# A nanobody against a bacterial DUF4258 protein

The starting design was a 113-residue nanobody that laid all three CDRs against a bacterial DUF4258 domain-containing protein, covering part of a helix and the neighbouring strands and loops.

Target sequence: MAVRFHPHAQERMSERGATEDEVKATVQQGEQFAAKFGRTGFRRNFALDGEWRGRHYKTKQVEAYAAQEGTDWLVITVITRFF

Starting nanobody: QVQLQESGGGLVQPGGSLRLSCAASGTFFGDLYVGWYRQAPGKERELVASIDFLGNTEYAESVEGRFTISRDNVKNTLYLQMNSLKPEDTAMYYCRDDYTESWGQGTQVTVSS

Here is the predicted structure of the unmutated complex.
Amino acid sequence: MAVRFHPHAQERMSERGATEDEVKATVQQGEQFAAKFGRTGFRRNFALDGEWRGRHYKTKQVEAYAAQEGTDWLVITVITRFF
Amino acid sequence: QVQLQESGGGLVQPGGSLRLSCAASGTFFGDLYVGWYRQAPGKERELVASIDFLGNTEYAESVEGRFTISRDNVKNTLYLQMNSLKPEDTAMYYCRDDYTESWGQGTQVTVSS
Repeated sequence: MAVRFHPHAQERMSERGATEDEVKATVQQGEQFAAKFGRTGFRRNFALDGEWRGRHYKTKQVEAYAAQEGTDWLVITVITRFF
Repeated sequence: QVQLQESGGGLVQPGGSLRLSCAASGTFFGDLYVGWYRQAPGKERELVASIDFLGNTEYAESVEGRFTISRDNVKNTLYLQMNSLKPEDTAMYYCRDDYTESWGQGTQVTVSS
């Protein structure tokens, strides 16, 4: 199983503070849920205990929306939440 | 934050048409799913139609073939064209942006014989 990134997702990852490793872990090990348009959602929390854009947070949640391509996943977009 | 404002609702006879608009201001509008929901008195809010940033659409079975969702990314506006309206379409119609989890205040559609 490979995890690939749509250019849109790469742009969102940069903007929203999600690394490739975090997104791959989210797809491989995260909570899976059904999403619209034949996509699958994945969600995983990460211990952060650090700063993002000048504010301290304990947790980063990564949420990835992917289309299945055979045995592989194409990540279409990524959402992050910090808390 | 995104702020959403619906317009275009009103009173219409069965078989009539309305076009709803949802104007968005702020950031991150439409990055995931945007859509129209409706709520009749005493009922749960239900999905009517949604569209993603790639243009894929989805419709509730009860409105398919009669309603059309569209978006204008230049105007930052979501539309719902409603044709062949029926009394059962009477509801408050809301737009929603799934990324920001924001709702508009709603616009009333009333279809009466």

Residues are numbered sequentially along each chain, not by an antibody scheme. The structures and binding effects described here all come from prediction, and none was measured at the bench.

In CDR1, D31 faced the target's helix, hydrogen-bonding to H8 and forming salt bridges with R12 and R16. Beside it, L32 rested on target Y65, and Y33 lay against target K36 and F37. In CDR2, D52, N56 and E58 gathered around that same phenylalanine, with D52 also pairing with target R39. Nanobody S50 hydrogen-bonded to target K36, and F53 leaned on target H8 and I76. From CDR3, Y99 reached target R16 and I79.

Each trial mutated the best nanobody so far, the parent, and was compared with it.

## CDR1 against the helix and strands

In trial 1, F28V gave essentially no change in predicted affinity. The phenylalanine had only grazed target R16, and the valine made no lasting contact, so there was apparently little to lose. Nanobody F53 picked up a contact with target H6, but the parent stayed.

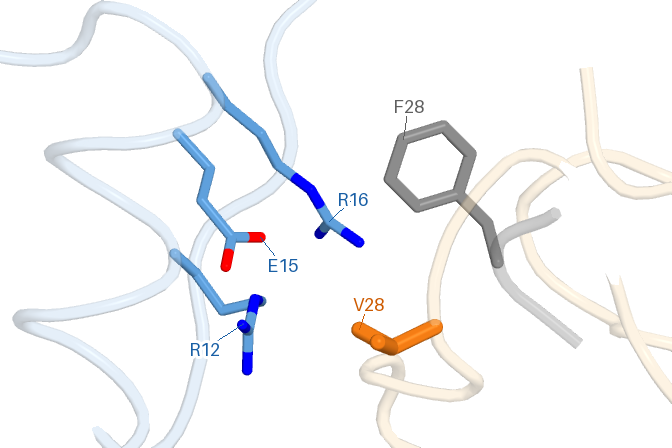
F28V near target R12, E15 and R16, with the old side chain gray, the new one orange and target residues blue. Only one of the repeated predictions is pictured each time, with dashes for its possible hydrogen bonds; the text counts only contacts that most of the models share.

After L32R, in trial 2, the interface was predicted to be less stable. The leucine had sat on the ring of target Y65, and with arginine the nanobody could not be placed reliably. A long cation probably suited neither that hydrophobic spot nor the target arginines nearby.

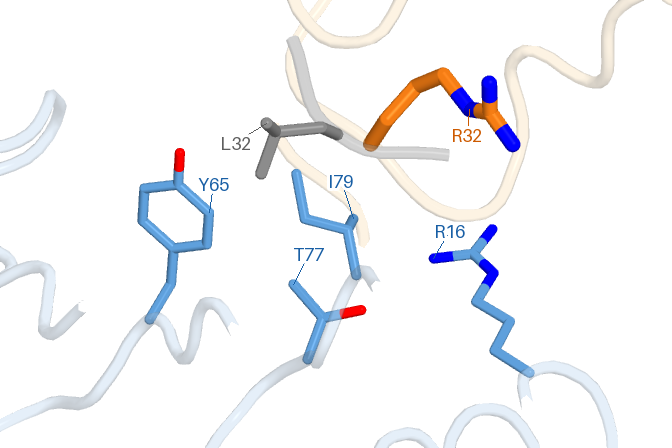
L32R with target R16, Y65, T77 and I79.

Trial 3 combined D31N, Y33I and Y99H, and made the nanobody a looser partner in the prediction. Together they removed the charge facing target R12 and R16, the ring against target K36 and F37, and the tyrosine that hydrogen-bonded to target R16. No convincing pose emerged, and the loss could not be assigned to any one mutation.

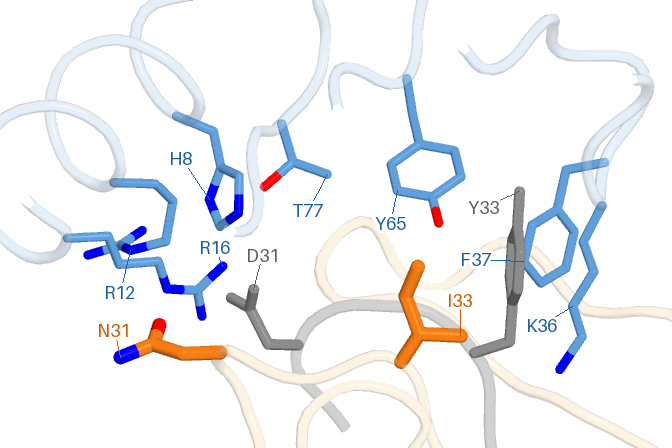
D31N and Y33I with target H8, R12, R16, K36, F37, Y65 and T77.

Y33F, in trial 4, left the computed affinity about where it was. Phenylalanine kept the packing on target K36 and F37 but lost the hydrogen bond to the K36 backbone. Elsewhere, L32 reached target T77 and D98 formed a salt bridge with target K36. The hydroxyl was either dispensable or compensated for, and the mutation was not kept.

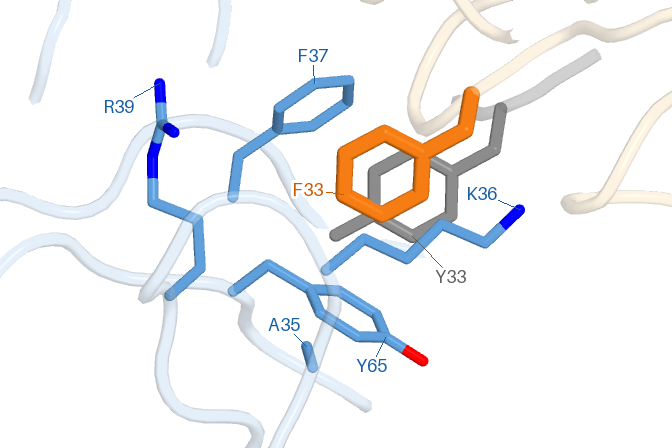
Y33F with target A35, K36, F37, R39 and Y65.

With L32V, in trial 5, the modelled interface was about as stable as before. Valine met target Y65 just as leucine had. Taken with the arginine result, this suggested that hydrophobic character mattered more here than exact length. The starting design remained the parent.

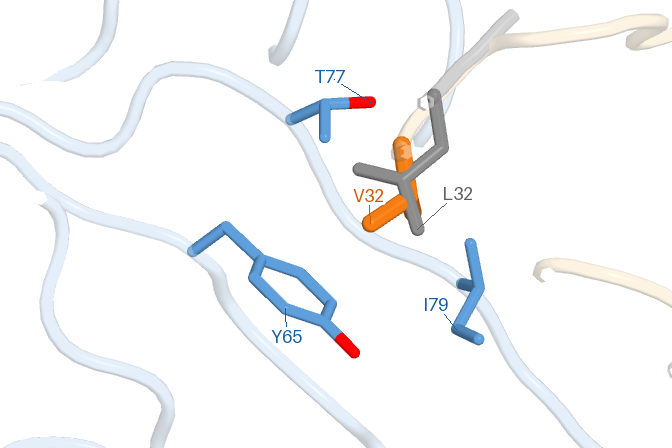
L32V with target Y65, T77 and I79.

Trial 6 introduced D31P, and the target was expected to hold this variant more loosely. The aspartate had engaged target H8, R12 and R16, whereas the proline variant had no dependable pose. Proline offers those residues no polar side chain, and it may also have distorted the loop.

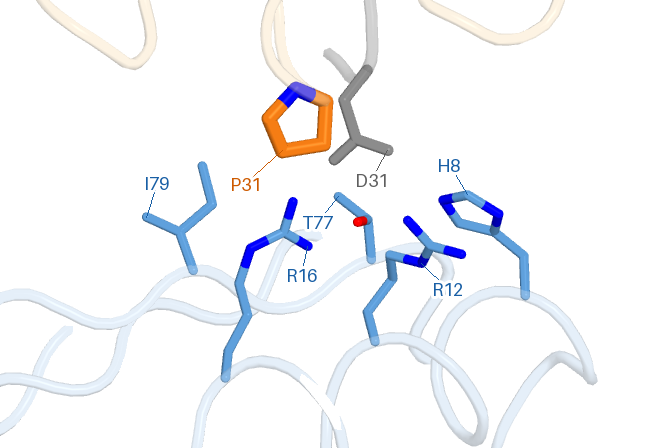
D31P with target H8, R12, R16, T77 and I79.

## Across the three loops

Trial 7 brought together Y33P, F53E and Y99E, for a gain in predicted affinity. P33 still lay on target K36 and F37, though without the tyrosine's hydrogen bond. E53 traded the phenylalanine's packing on target H8 and I76 for a salt bridge with target R39. E99 stayed against target I79 and turned a hydrogen bond with target R16 into a salt bridge. Around them, D31 met target T77, L32 met target I79, and framework Y37 hydrogen-bonded to target K36.

Adding acids to a basic surface was a plausible reason for the gain, but this trial could not separate the mutations. All three were carried forward.

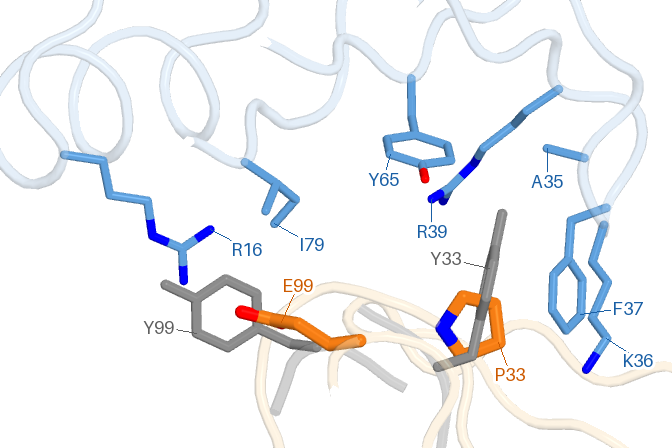
Y33P and Y99E with target R16, A35, K36, F37, R39, Y65 and I79.

The interface after T100S, in trial 8, was computed to be more stable. Neither threonine nor serine at this CDR3 position held a contact with the target, so local contacts did not explain the gain. Farther off, E53 settled on target H8 and L54 on target I76, while D31 lost its packing on target T77. This variant became the parent.

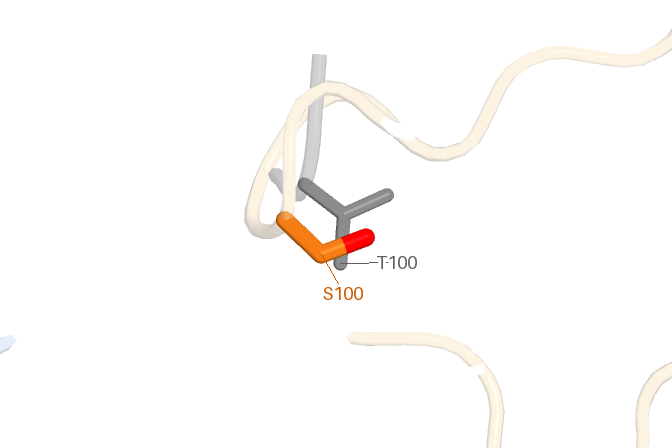
T100S, with no target residue close enough to be drawn.

## Position 31 and the helix

D31S, in trial 9, made the nanobody a tighter predicted partner. In the parent, the aspartate had hydrogen-bonded to target H8 and T77 and paired with target R12. Serine instead hydrogen-bonded to target R12 and R16, and used its backbone to bond to target T77. A charge was evidently not required here, and a compact hydroxyl may simply have fitted better beside the arginines. S31 was kept.

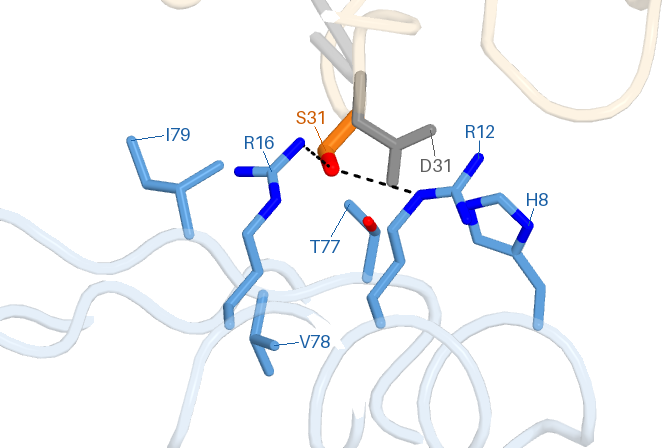
D31S with target H8, R12, R16, T77, V78 and I79.

In trial 10, S31I brought a loss in computed affinity. Isoleucine gave up the serine's hydrogen bonds and lay against target H8 and I76 in a shifted pose. L32 moved from target I79 to T77, and E99 found hydrogen bonds to target H8 and T77. Meanwhile D52 lost its salt bridge with target R39, and E53 came off target H8. As with proline, a nonpolar side chain seemed a poor match for this polar site.

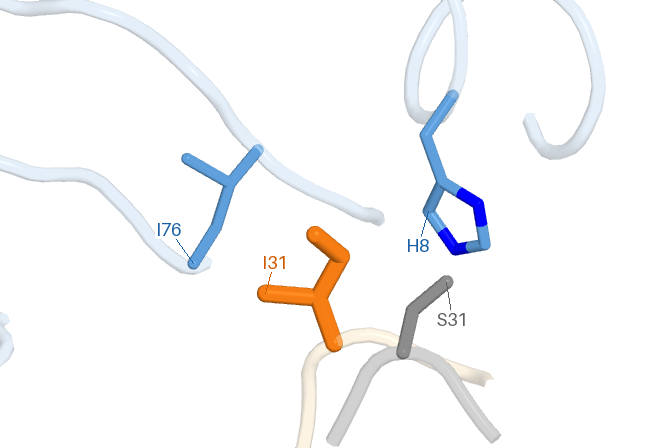
S31I with target H8 and I76, the old binder laid onto the new pose.

## CDR2 and CDR3 on the basic surface

After D52Y, in trial 11, the interface was predicted to be far less stable. The aspartate had tucked against target F37 and R39 and formed a salt bridge with the arginine. With tyrosine, no trustworthy arrangement was found. Lost charge and added bulk could both have contributed.

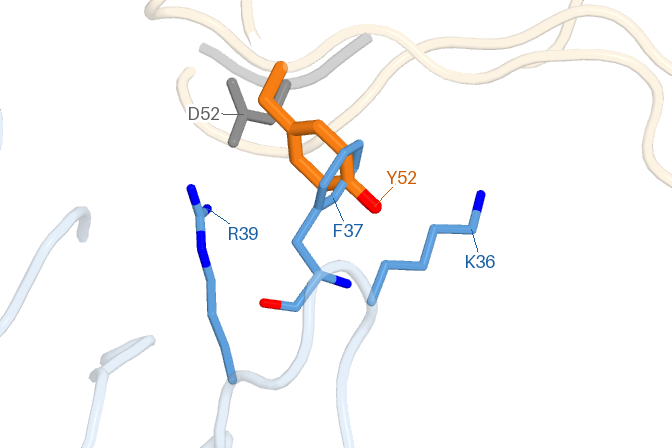
D52Y with target K36, F37 and R39, the variant laid onto the earlier design's pose.

Trial 12 made D98T, and the modelled nanobody became a much looser partner. The aspartate's salt bridge with target K36 was gone, and the nanobody adopted a different pose, with T98 hydrogen-bonding to that lysine through its backbone. The charge pair had probably helped to set the nanobody's orientation.

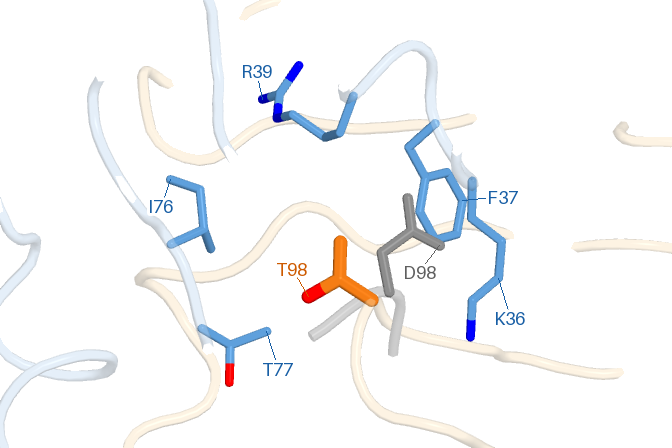
D98T with target K36, F37, R39, I76 and T77, the old binder laid onto the new pose.

E53Y, in trial 13, caused a large drop in predicted affinity. The glutamate had lain against target H8 and T77 while pairing with target R39. Tyrosine packed on target H8 and I76, much like the original phenylalanine, and hydrogen-bonded to the I76 backbone. S31 gained contact with target T77 but lost its bond to target R16, and L54 left target H8. The ring's new contacts apparently could not replace the salt bridge.

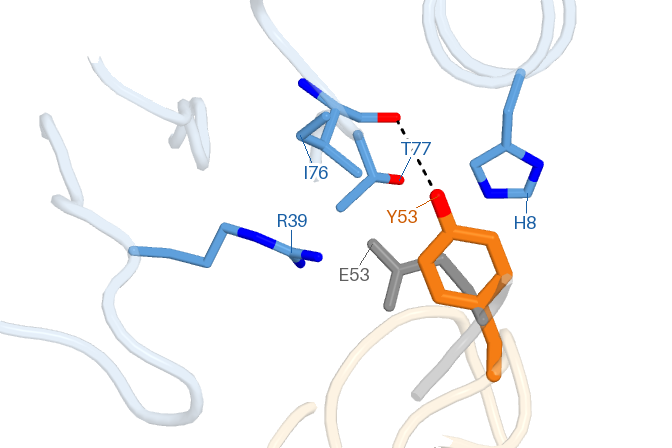
E53Y with target H8, R39, I76 and T77.

With E53K, in trial 14, the computed interface was much less stable. Lysine still touched target H8, but it could not pair with target R39 and it brought a positive charge close to target R12. With both a neutral ring and a cation faring badly, negative charge looked like the useful property at position 53.

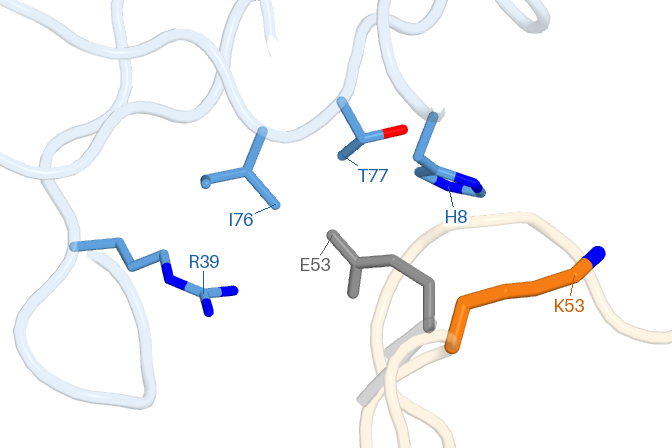
E53K with target H8, R39, I76 and T77.

Trial 15 introduced S50K, which was expected to loosen the partnership greatly. The small serine had sat against target F37, and the lysine variant yielded no credible pose. A long side chain may have crowded that ring, or its charge may have been repelled by neighbouring target K36.

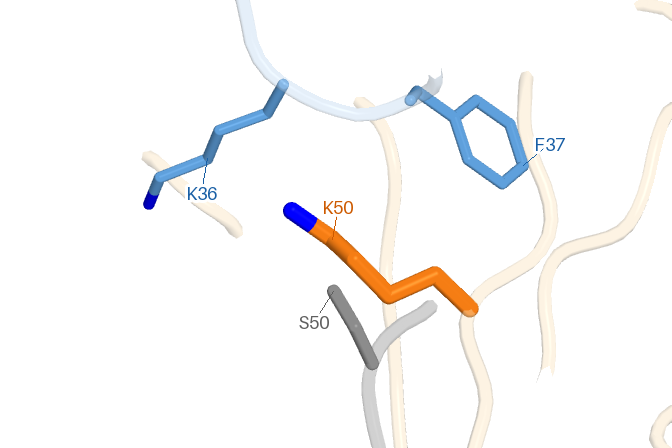
S50K with target K36 and F37.

In trial 16, E99Y restored the starting residue and gave a large loss in predicted affinity. The glutamate had paired with target R16 and rested on target I79, and without it the pose became uncertain. Tyrosine had been compatible with the starting interface, but the remodelled one seemed to depend on the acid.

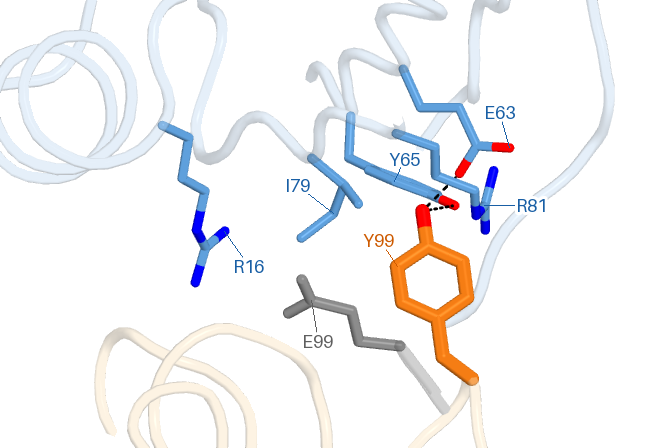
E99Y with target R16, E63, Y65, I79 and R81.

## The rim and CDR3

After T57A, in trial 17, the interface was modelled as about equally stable. Threonine and alanine at this CDR2 position both merely brushed target F37, so the hydroxyl probably contributed little. The parent was unchanged.

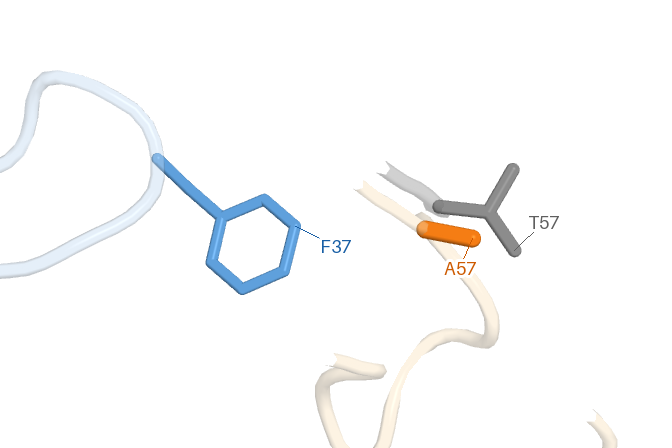
T57A beside target F37.

F28Q, in trial 18, made the nanobody a tighter partner by prediction. The phenylalanine had been at the edge of reach of target R16, and glutamine formed no persistent contact, so direct interactions did not account for the gain. Since valine had made no difference in an earlier parent, removing the ring was not obviously the explanation either. Q28 was carried forward.

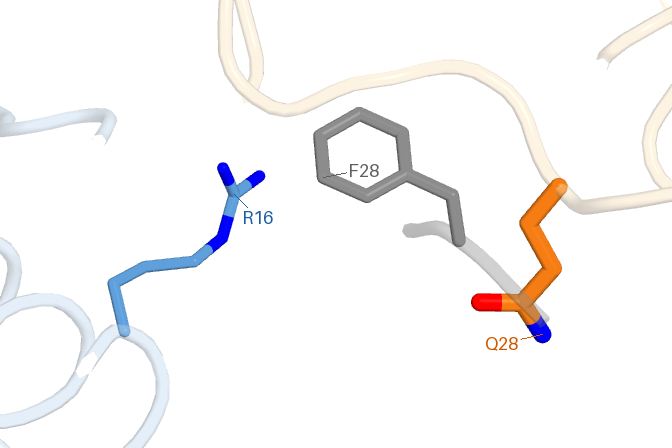
F28Q near target R16.

Trial 19 tested E99Y in this new parent, and the computed affinity fell steeply. This time the tyrosine could be placed, and it kept the packing on target I79 but not the salt bridge with target R16. L54 gained contact with target I76 and D98 with target K36, while E53 lost the salt bridge it made with target R12 in this parent. Hydrophobic contact alone appeared insufficient at position 99, and the glutamate stayed.

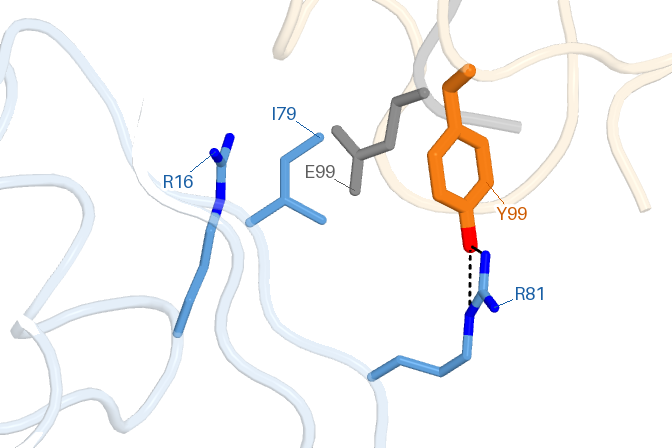
E99Y with target R16, I79 and R81.

## The complex as a whole

The best design was the one from trial 18, carrying F28Q, D31S, Y33P, F53E, Y99E and T100S. It was predicted to bind far better than the starting nanobody, and its interface was modelled with confidence.

Final nanobody: QVQLQESGGGLVQPGGSLRLSCAASGTQFGSLPVGWYRQAPGKERELVASIDELGNTEYAESVEGRFTISRDNVKNTLYLQMNSLKPEDTAMYYCRDDESESWGQGTQVTVSS

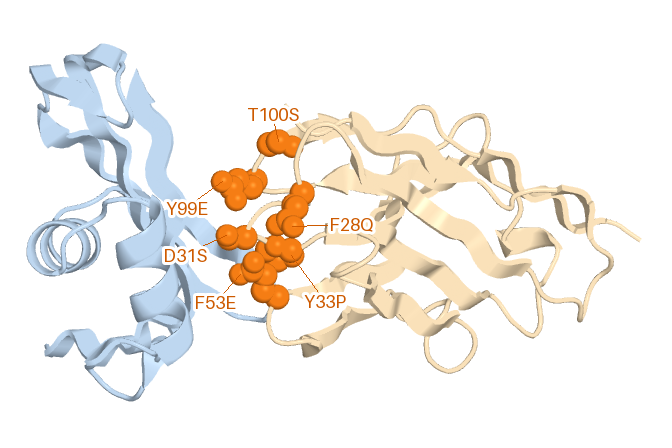
The final complex, with the target pale blue, the nanobody pale orange and the side chains that differ from the start as orange spheres.

## What this target wants

Above all, the predictions favored acids facing the target's basic residues. Nanobody D52 paired with target R39, D98 with target K36, and E99 with target R16. E53 paired with target R39 or R12, depending on the model, and with R12 in the final one. Every replacement tried for these acids brought a large predicted loss. At position 31 the preference was for a small polar residue, with serine ahead of aspartate as a partner for target R12 and R16.

Between the charges, the models favored modest side chains for packing. Leucine or valine at position 32 covered target Y65, and the leucine finally reached target I79 as well. Tyrosine, phenylalanine and proline at position 33 all lay on target K36 and F37, although proline was never tested alone. Nanobody S50, D52, N56 and E58 surrounded target F37, L54 rested on target H6 and H8, and framework Y37 hydrogen-bonded to target K36. Q28 and S100 were favored for reasons the contacts did not reveal, and position 57 tolerated alanine.

The predictions argued against positive charge at nanobody positions 32, 50 and 53, against proline or isoleucine at 31, and against giving up an acid at 52, 53, 98 or 99, even for a tyrosine that could still pack on the target.